# Reading a minibinder's interface with a pentapeptide repeat protein

The target is a pentapeptide repeat protein from Methylococcus: MDVKKDLEKADLPGADLAYVDLSKGNLESANLPRADLRGADLRRADLSRANLSKADLSGAYLYGADLNGADLSGVKGADLENAITTRATTCPNKKPGPCRRDDWY

The starting design is a helical minibinder of 91 residues: NELLEEADRYIKEIFKFLDEIEDEETANEIDKKTTYYKRRIHKLIDELEKSKSKKSKKILKEAKKLIDEIDELLLEVLIKISEIRLKKKAQ

Modelled complex:
Amino acid sequence: MDVKKDLEKADLPGADLAYVDLSKGNLESANLPRADLRGADLRRADLSRANLSKADLSGAYLYGADLNGADLSGVKGADLENAITTRATTCPNKKPGPCRRDDWY
Amino acid sequence: NELLEEADRYIKEIFKFLDEIEDEETANEIDKKTTYYKRRIHKLIDELEKSKSKKSKKILKEAKKLIDEIDELLLEVLIKISEIRLKKKAQ
Repeated sequence: MDVKKDLEKADLPGADLAYVDLSKGNLESANLPRADLRGADLRRADLSRANLSKADLSGAYLYGADLNGADLSGVKGADLENAITTRATTCPNKKPGPCRRDDWY
Repeated sequence: NELLEEADRYIKEIFKFLDEIEDEETANEIDKKTTYYKRRIHKLIDELEKSKSKKSKKILKEAKKLIDEIDELLLEVLIKISEIRLKKKAQ
């Protein structure tokens, strides 16, 4: 059935998570700089306070994902339209959130 | 299909011993080999979706089921790697 989707505070720089199902997963405070998350399912995942700096989120599904306090600086390809970002979020352009479309690049 | 049989045997073998792995180097090697099978099977799926034969449809269904199993293994391996790394930092 479901593998526990619990990567809370995980230390996984550069992890290959392309196309992995992490929907509704707990990635709170996970350290995932430069991770490959292409095509990953992160819908409704808890990514609060996660370090995703320079990660590749091309094609990732982020609907309802909690990115409060997350570091998205330098992220590639993220579609953040329906993700939860706040003033504590660092957007791909390194500006504080909430991350609007102009901030995804 | 030879790739799918090989991958299936590999996955089942690793699941048997995953809880006993305490060495980061071993866990990293499992991560690399699991990722290798994942990428090869995705390539096979791409090729099969271009073919409309009856045989291709059966192999495609098998390949997609195996990808689900590979993703489960990969997540457990990454959790193991993280646990090992965090123990080293606490010590």

The site is a stretch of loops near the target's N-terminus, where Leu7, Leu12, Leu17, Val20 and Leu22 offer hydrophobic surface among the acidic Asp6, Asp11, Asp16 and Asp21. The binder faces it with helices 2 and 3. Every structure and binding effect here is computed, not measured. Each design is built on and compared with the incumbent, the best design so far.

## E72Q and R85M

Should we expect E72Q and R85M, both in helix 3, to boost binding?

Result: No, expect a decline. In the incumbent, binder Glu72 rests against target Val3, and binder Arg85 hydrogen-bonds to the backbone of target Asp11. Methionine's side chain cannot donate that bond, a plausible cost. But the variant has no reliable docked structure, and the two substitutions cannot be separated. The starting design stays.

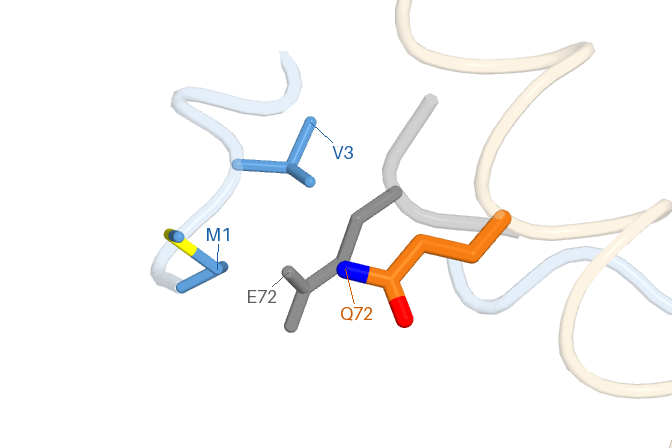
E72Q beside target Met1 and Val3, with the old side chain gray, the new one orange and target residues blue. In every panel, a dashed line is a polar contact in that particular model; the text counts only contacts that most of the models share.

## R85E

What's the verdict on R85E alone?

Result: Unfavourable, with weaker predicted binding. Glutamate cannot replace arginine as a donor to the backbone of target Asp11, and it would bring a negative charge toward that aspartate. This is inference, since the variant's placement is uncertain. We keep Arg85.

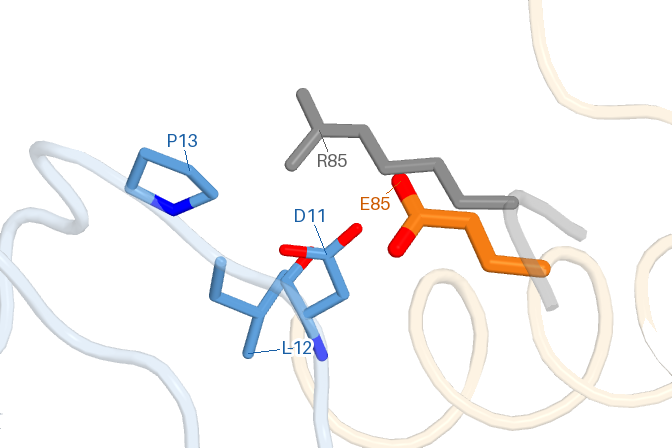
R85E with target Asp11, Leu12 and Pro13.

## T35V and I79Q

Plainly, do T35V in helix 2 and I79Q in helix 3 help or harm?

Result: They help, and the predicted gain is large. Binder Thr35 only grazes target Asp16, whereas Val35 packs against it. Binder Ile79 skims target Asp6 and Leu7, whereas Gln79 hydrogen-bonds to the Asp6 backbone.

Valine puts a methyl where threonine has a hydroxyl, and glutamine's amide can pair with an exposed peptide group as isoleucine cannot. Either or both may account for the gain. Both go forward in the new incumbent.

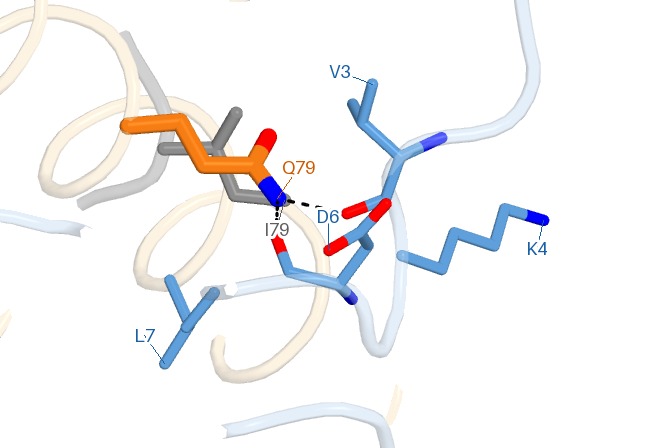
I79Q among target Val3, Lys4, Asp6 and Leu7.

## L74K

Is L74K, in helix 3, likely to boost binding?

Result: No, a decline is predicted. Binder Leu74 hardly reaches target Asp16 and Val20. Lys74 hydrogen-bonds to the Asp16 backbone and lies against Val20, but binder Arg39 loses its salt bridge to Asp16. Perhaps the two positive side chains compete, so that the new contacts cost more than they return. Leu74 stays.

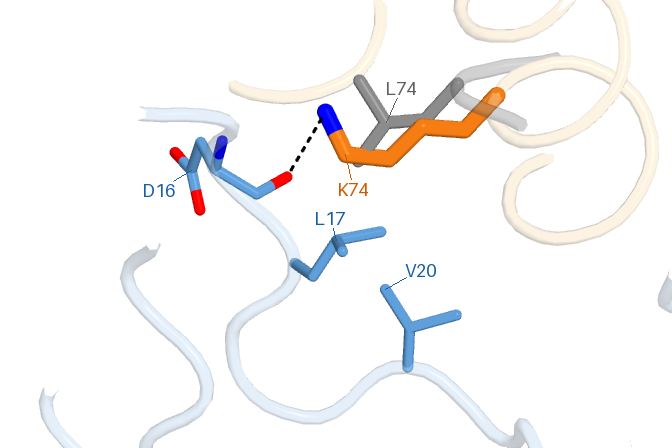
L74K near target Asp16, Leu17 and Val20.

## L78R

How should we judge L78R, one turn along the same helix?

Result: Unfavourable, with much weaker predicted binding. Binder Leu78 nestles against target Leu12 and Leu17, and the arginine variant finds no convincing fit. A charged group probably pays dearly for leaving water to sit beside two leucines. The incumbent holds.

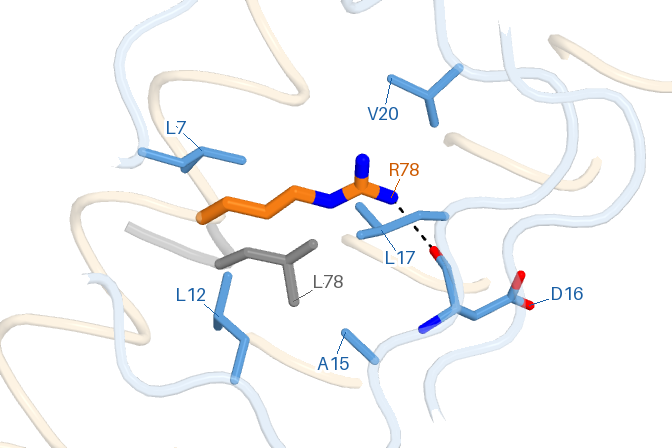
L78R facing target Leu7, Leu12, Leu17 and their neighbours.

## V35I, Q79V and R85K

Do V35I, Q79V and R85K together help or harm?

Result: They harm predicted binding greatly. Binder Ile35 still meets target Asp16, and Lys85 keeps the bond to the target's Asp11 backbone. However, Val79 only brushes target Asp6 and Leu7, forfeiting glutamine's hydrogen bond, and binder Leu86 loses its packing on Asp11. The missing bond is a reasonable suspect, though this design does not isolate it. None of the three is kept.

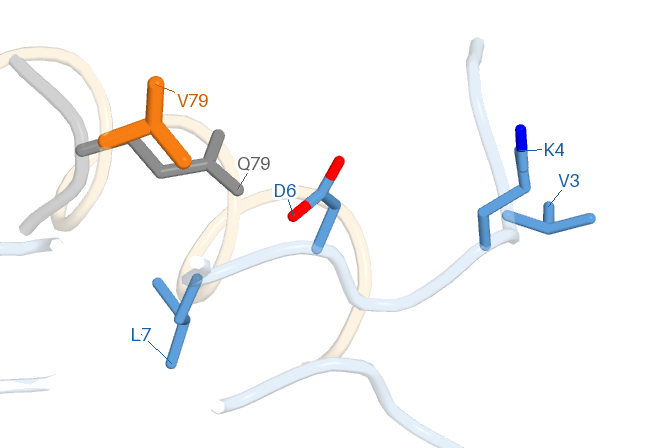
Q79V beside target Val3, Lys4, Asp6 and Leu7.

## R85E alongside Val35 and Gln79

With Val35 and Gln79 now in the binder, should we expect R85E to boost binding?

Result: No, expect a steep decline. The incumbent's Arg85 still bonds to the backbone of target Asp11, and glutamate again leaves no trustworthy complex. The gains elsewhere apparently cannot offset a lost donor and an acid facing an acid. Arg85 remains.

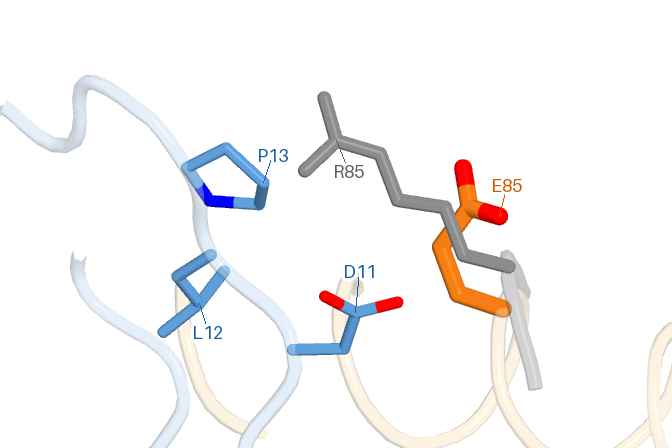
R85E in this background, near target Asp11, Leu12 and Pro13.

## L78R and Q79R

What's the verdict on the adjacent substitutions L78R and Q79R?

Result: Strongly unfavourable for modelled binding. They replace the leucine touching target Leu12 and Leu17 and the glutamine bonded to target Asp6, and no dependable arrangement emerges. Since L78R alone already does badly, we learn little about Q79R. Neither is adopted.

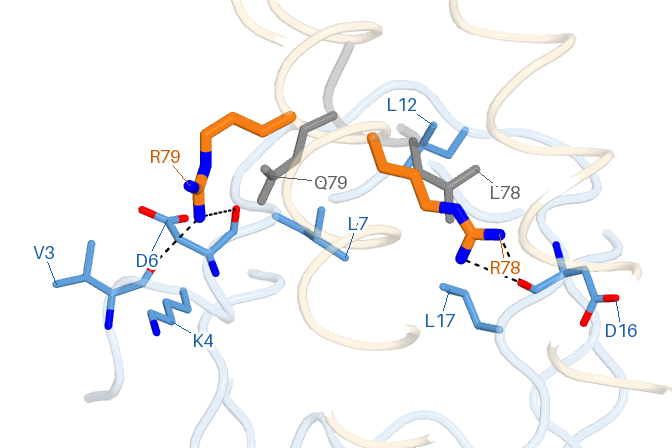
L78R and Q79R with target residues including Asp6, Leu7, Leu12 and Leu17.

## S82E and L86Y

Farther along helix 3, do S82E and L86Y help or harm?

Result: They harm, by a wide predicted margin. Binder Ser82 fits against target Ala10 and Leu12 while hydrogen-bonding to the Asp11 backbone, and binder Leu86 leans on Asp11. The variant cannot be placed with confidence. Glutamate may be too long and too negative for this spot, although tyrosine could contribute. Both are set aside.

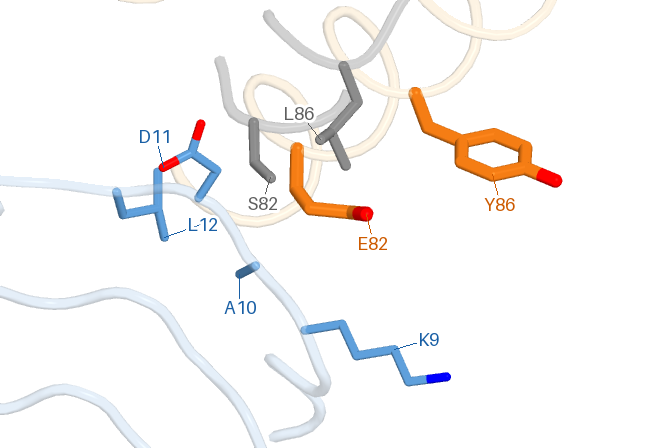
S82E and L86Y along target Lys9, Ala10, Asp11 and Leu12.

## L75R, E76D and Q79A

Would you expect a boost from L75R, E76D and Q79A in helix 3?

Result: No, expect a large drop. Binder Leu75 covers target Val20 and Leu22, Glu76 has no steady partner, and Gln79 bonds to target Asp6. The new contacts are uncertain, but arginine would put charge on a hydrophobic patch, and alanine has no amide to offer. The incumbent stands.

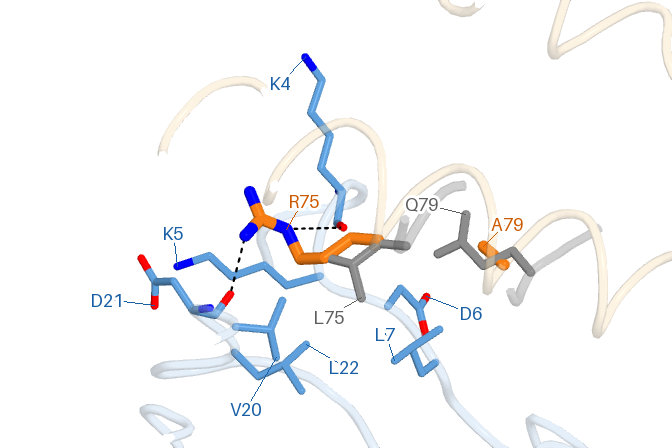
L75R and Q79A near target Lys5, Asp6, Val20 and Leu22.

## S82Y

How does S82Y fare on its own?

Result: Unfavourably, with far weaker computed binding and no credible docking. Here one substitution carries the blame. Tyrosine retains a hydroxyl, but at the far end of a large ring. It probably cannot fit where serine sits against target Ala10 and Leu12, or reproduce the short reach to the Asp11 backbone.

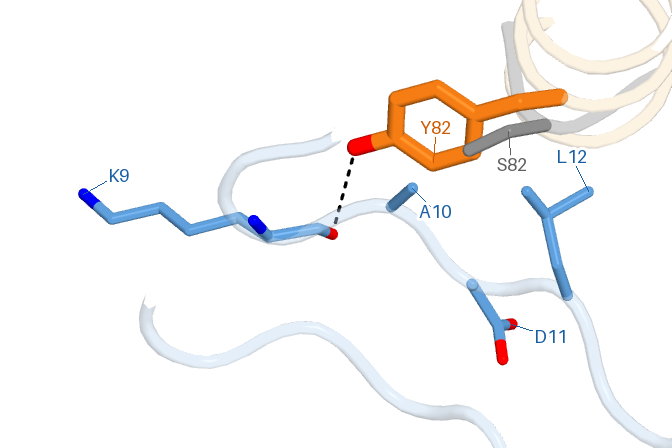
S82Y beside target Lys9, Ala10, Asp11 and Leu12.

## D71K, S82M and R85F

Do D71K, S82M and R85F, spread along helix 3, help or harm?

Result: They harm predicted binding severely. Binder Asp71 lies against target Val20, while Ser82 and Arg85 both bond to the backbone of target Asp11. Neither methionine nor phenylalanine can stand in as a donor, which may explain why the variant has no well-defined fit. The charge reversal's share is unknown, and nothing carries forward.

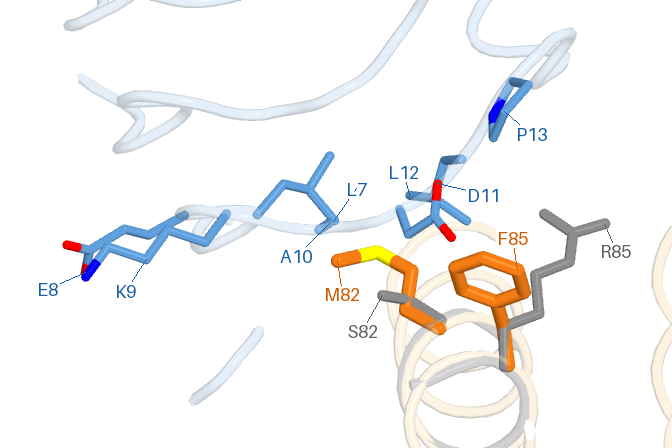
S82M and R85F laid onto the earlier design's pose, beside target Leu7 through Pro13.

## R39K

Should we expect R39K, in helix 2, to boost binding?

Result: No, expect little change. Binder Arg39 forms a salt bridge with target Asp16 while lying near the like charge of target Arg38. Lys39 keeps the bridge without that close approach, yet gains no clear advantage. Either positive side chain seems adequate, and the incumbent keeps Arg39.

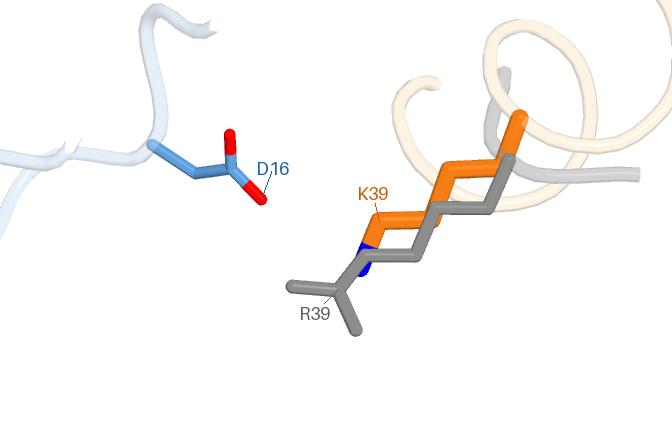
R39K opposite target Asp16.

## H42K, Q79M and R85E

What's the verdict on H42K, Q79M and R85E?

Result: Unfavourable, with a large predicted loss. Binder His42, in helix 2, rests on target Tyr19, and Gln79 and Arg85 bond to the backbones of target Asp6 and Asp11. No replacement contacts can be assigned reliably. R85E is damaging alone, so the other two cannot be judged individually. All are dropped.

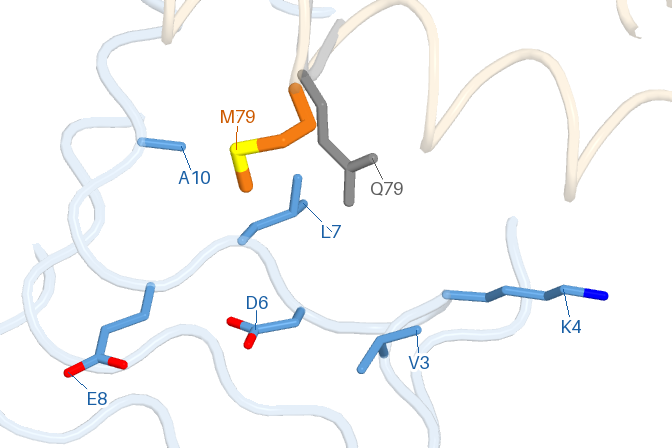
Q79M near target Asp6, Leu7 and surrounding residues.

## L75M, I81W and S82H

Do L75M, I81W and S82H help or harm?

Result: They harm modelled binding considerably. In the incumbent, Leu75 contacts target Val20 and Leu22, Ile81 contacts target Leu12, and Ser82 tucks against the target's Ala10 to Leu12 stretch. Two new rings might crowd Leu12, echoing S82Y, but the variant's position is too uncertain to confirm this. The incumbent is unchanged.

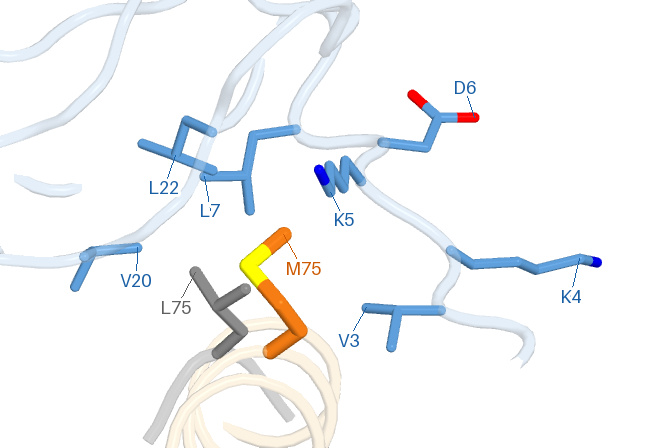
L75M among target Val3, Lys5, Leu7, Val20 and Leu22.

## I67F

Is a boost likely from I67F, earlier in helix 3?

Result: Yes, a boost is predicted. Binder Ile67 has no steady target contact, and Phe67 only just reaches target Tyr19. Meanwhile, binder Asp71 gains a hydrogen bond to the backbone of target Asp21. So light a touch hardly explains the gain, and the ring may instead adjust how the helix sits. Phe67 joins the incumbent.

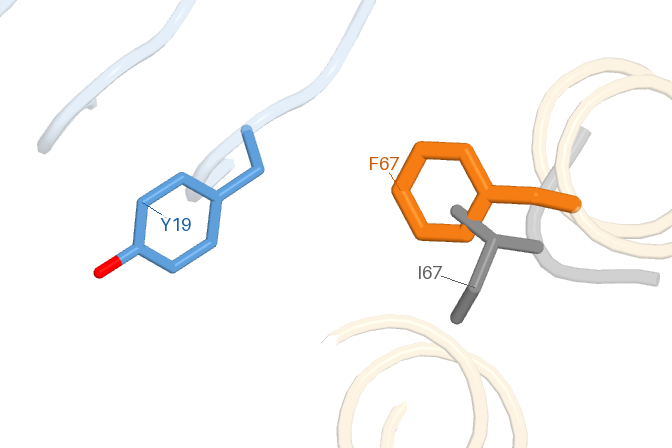
I67F beside target Tyr19.

## R39H, E76I and L86W

How should we judge R39H, E76I and L86W?

Result: Favourable, as predicted binding improves. In this incumbent, Arg39 forms salt bridges with target Asp16 and Asp36 but lies close to target Arg38. His39 instead hydrogen-bonds to Asp16 and, being mostly neutral, may avoid the repulsion.

Binder Trp86 trades leucine's packing on target Asp11 for a hydrogen bond to the backbone of target Lys9, plausibly through its indole NH. Position 76 has no steady contact before or after. No single substitution can take the credit, and all three are kept.

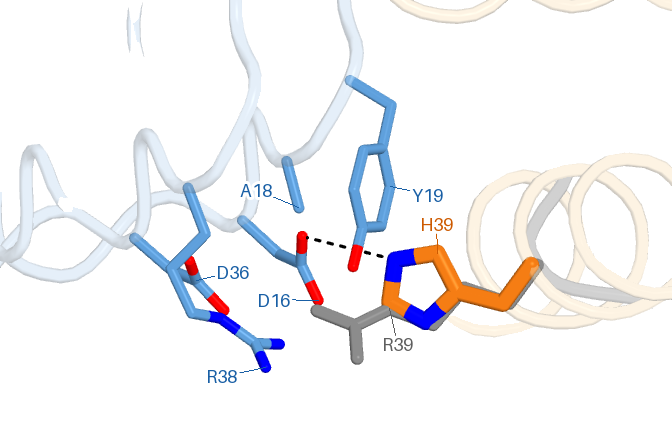
R39H with target Asp16, Ala18, Tyr19, Asp36 and Arg38.

## What does this target want from a binder?

The best design carries T35V, R39H, I67F, E76I, I79Q and L86W. It is predicted to bind far better than the start, with a confidently modelled interface.

Its sequence is: NELLEEADRYIKEIFKFLDEIEDEETANEIDKKTVYYKHRIHKLIDELEKSKSKKSKKILKEAKKLFDEIDELLLIVLQKISEIRWKKKAQ

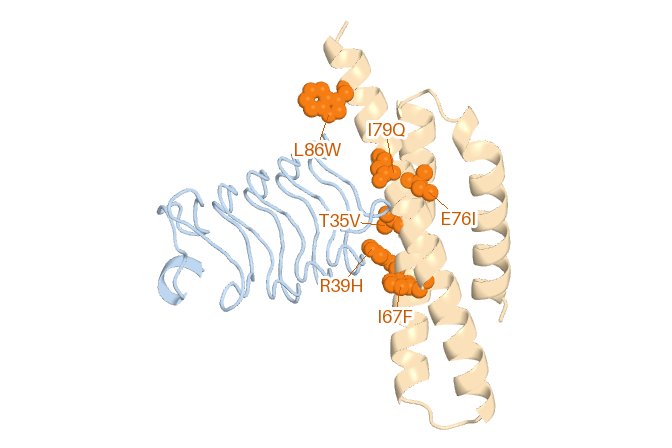
The final complex, with the target pale blue, the binder pale orange and side chains that differ from the start as orange spheres.

The predictions favour a hydrophobic centre on helix 3, with binder Leu75 against target Lys5, Val20 and Leu22, Leu78 against Leu12 and Leu17, and Ile81 against Leu12. Around it, they favour side chains that hydrogen-bond to the target's loop backbone: binder Asp71 to Asp21, Gln79 to Asp6, Trp86 to Lys9, and both the small Ser82 and the positive Arg85 to Asp11. Binder Lys89 adds a salt bridge to Asp11.

On helix 2, the favoured design meets target Asp16 with a compact Val35 and a polar partner at 39, where arginine and lysine are comparable and histidine does well in combination. Binder Lys38 and His42 engage target Tyr19, and an aromatic Phe67 nearby on helix 3 is predicted to help.

The clearest things to avoid are arginine at 78, a bulky ring at 82 and an acid at 85. Combined substitutions also caution, less directly, against charge at 75 or losing the amide at 79. Finally, the predictions disfavour lysine at 74, whose new contacts come with the loss of an existing salt bridge.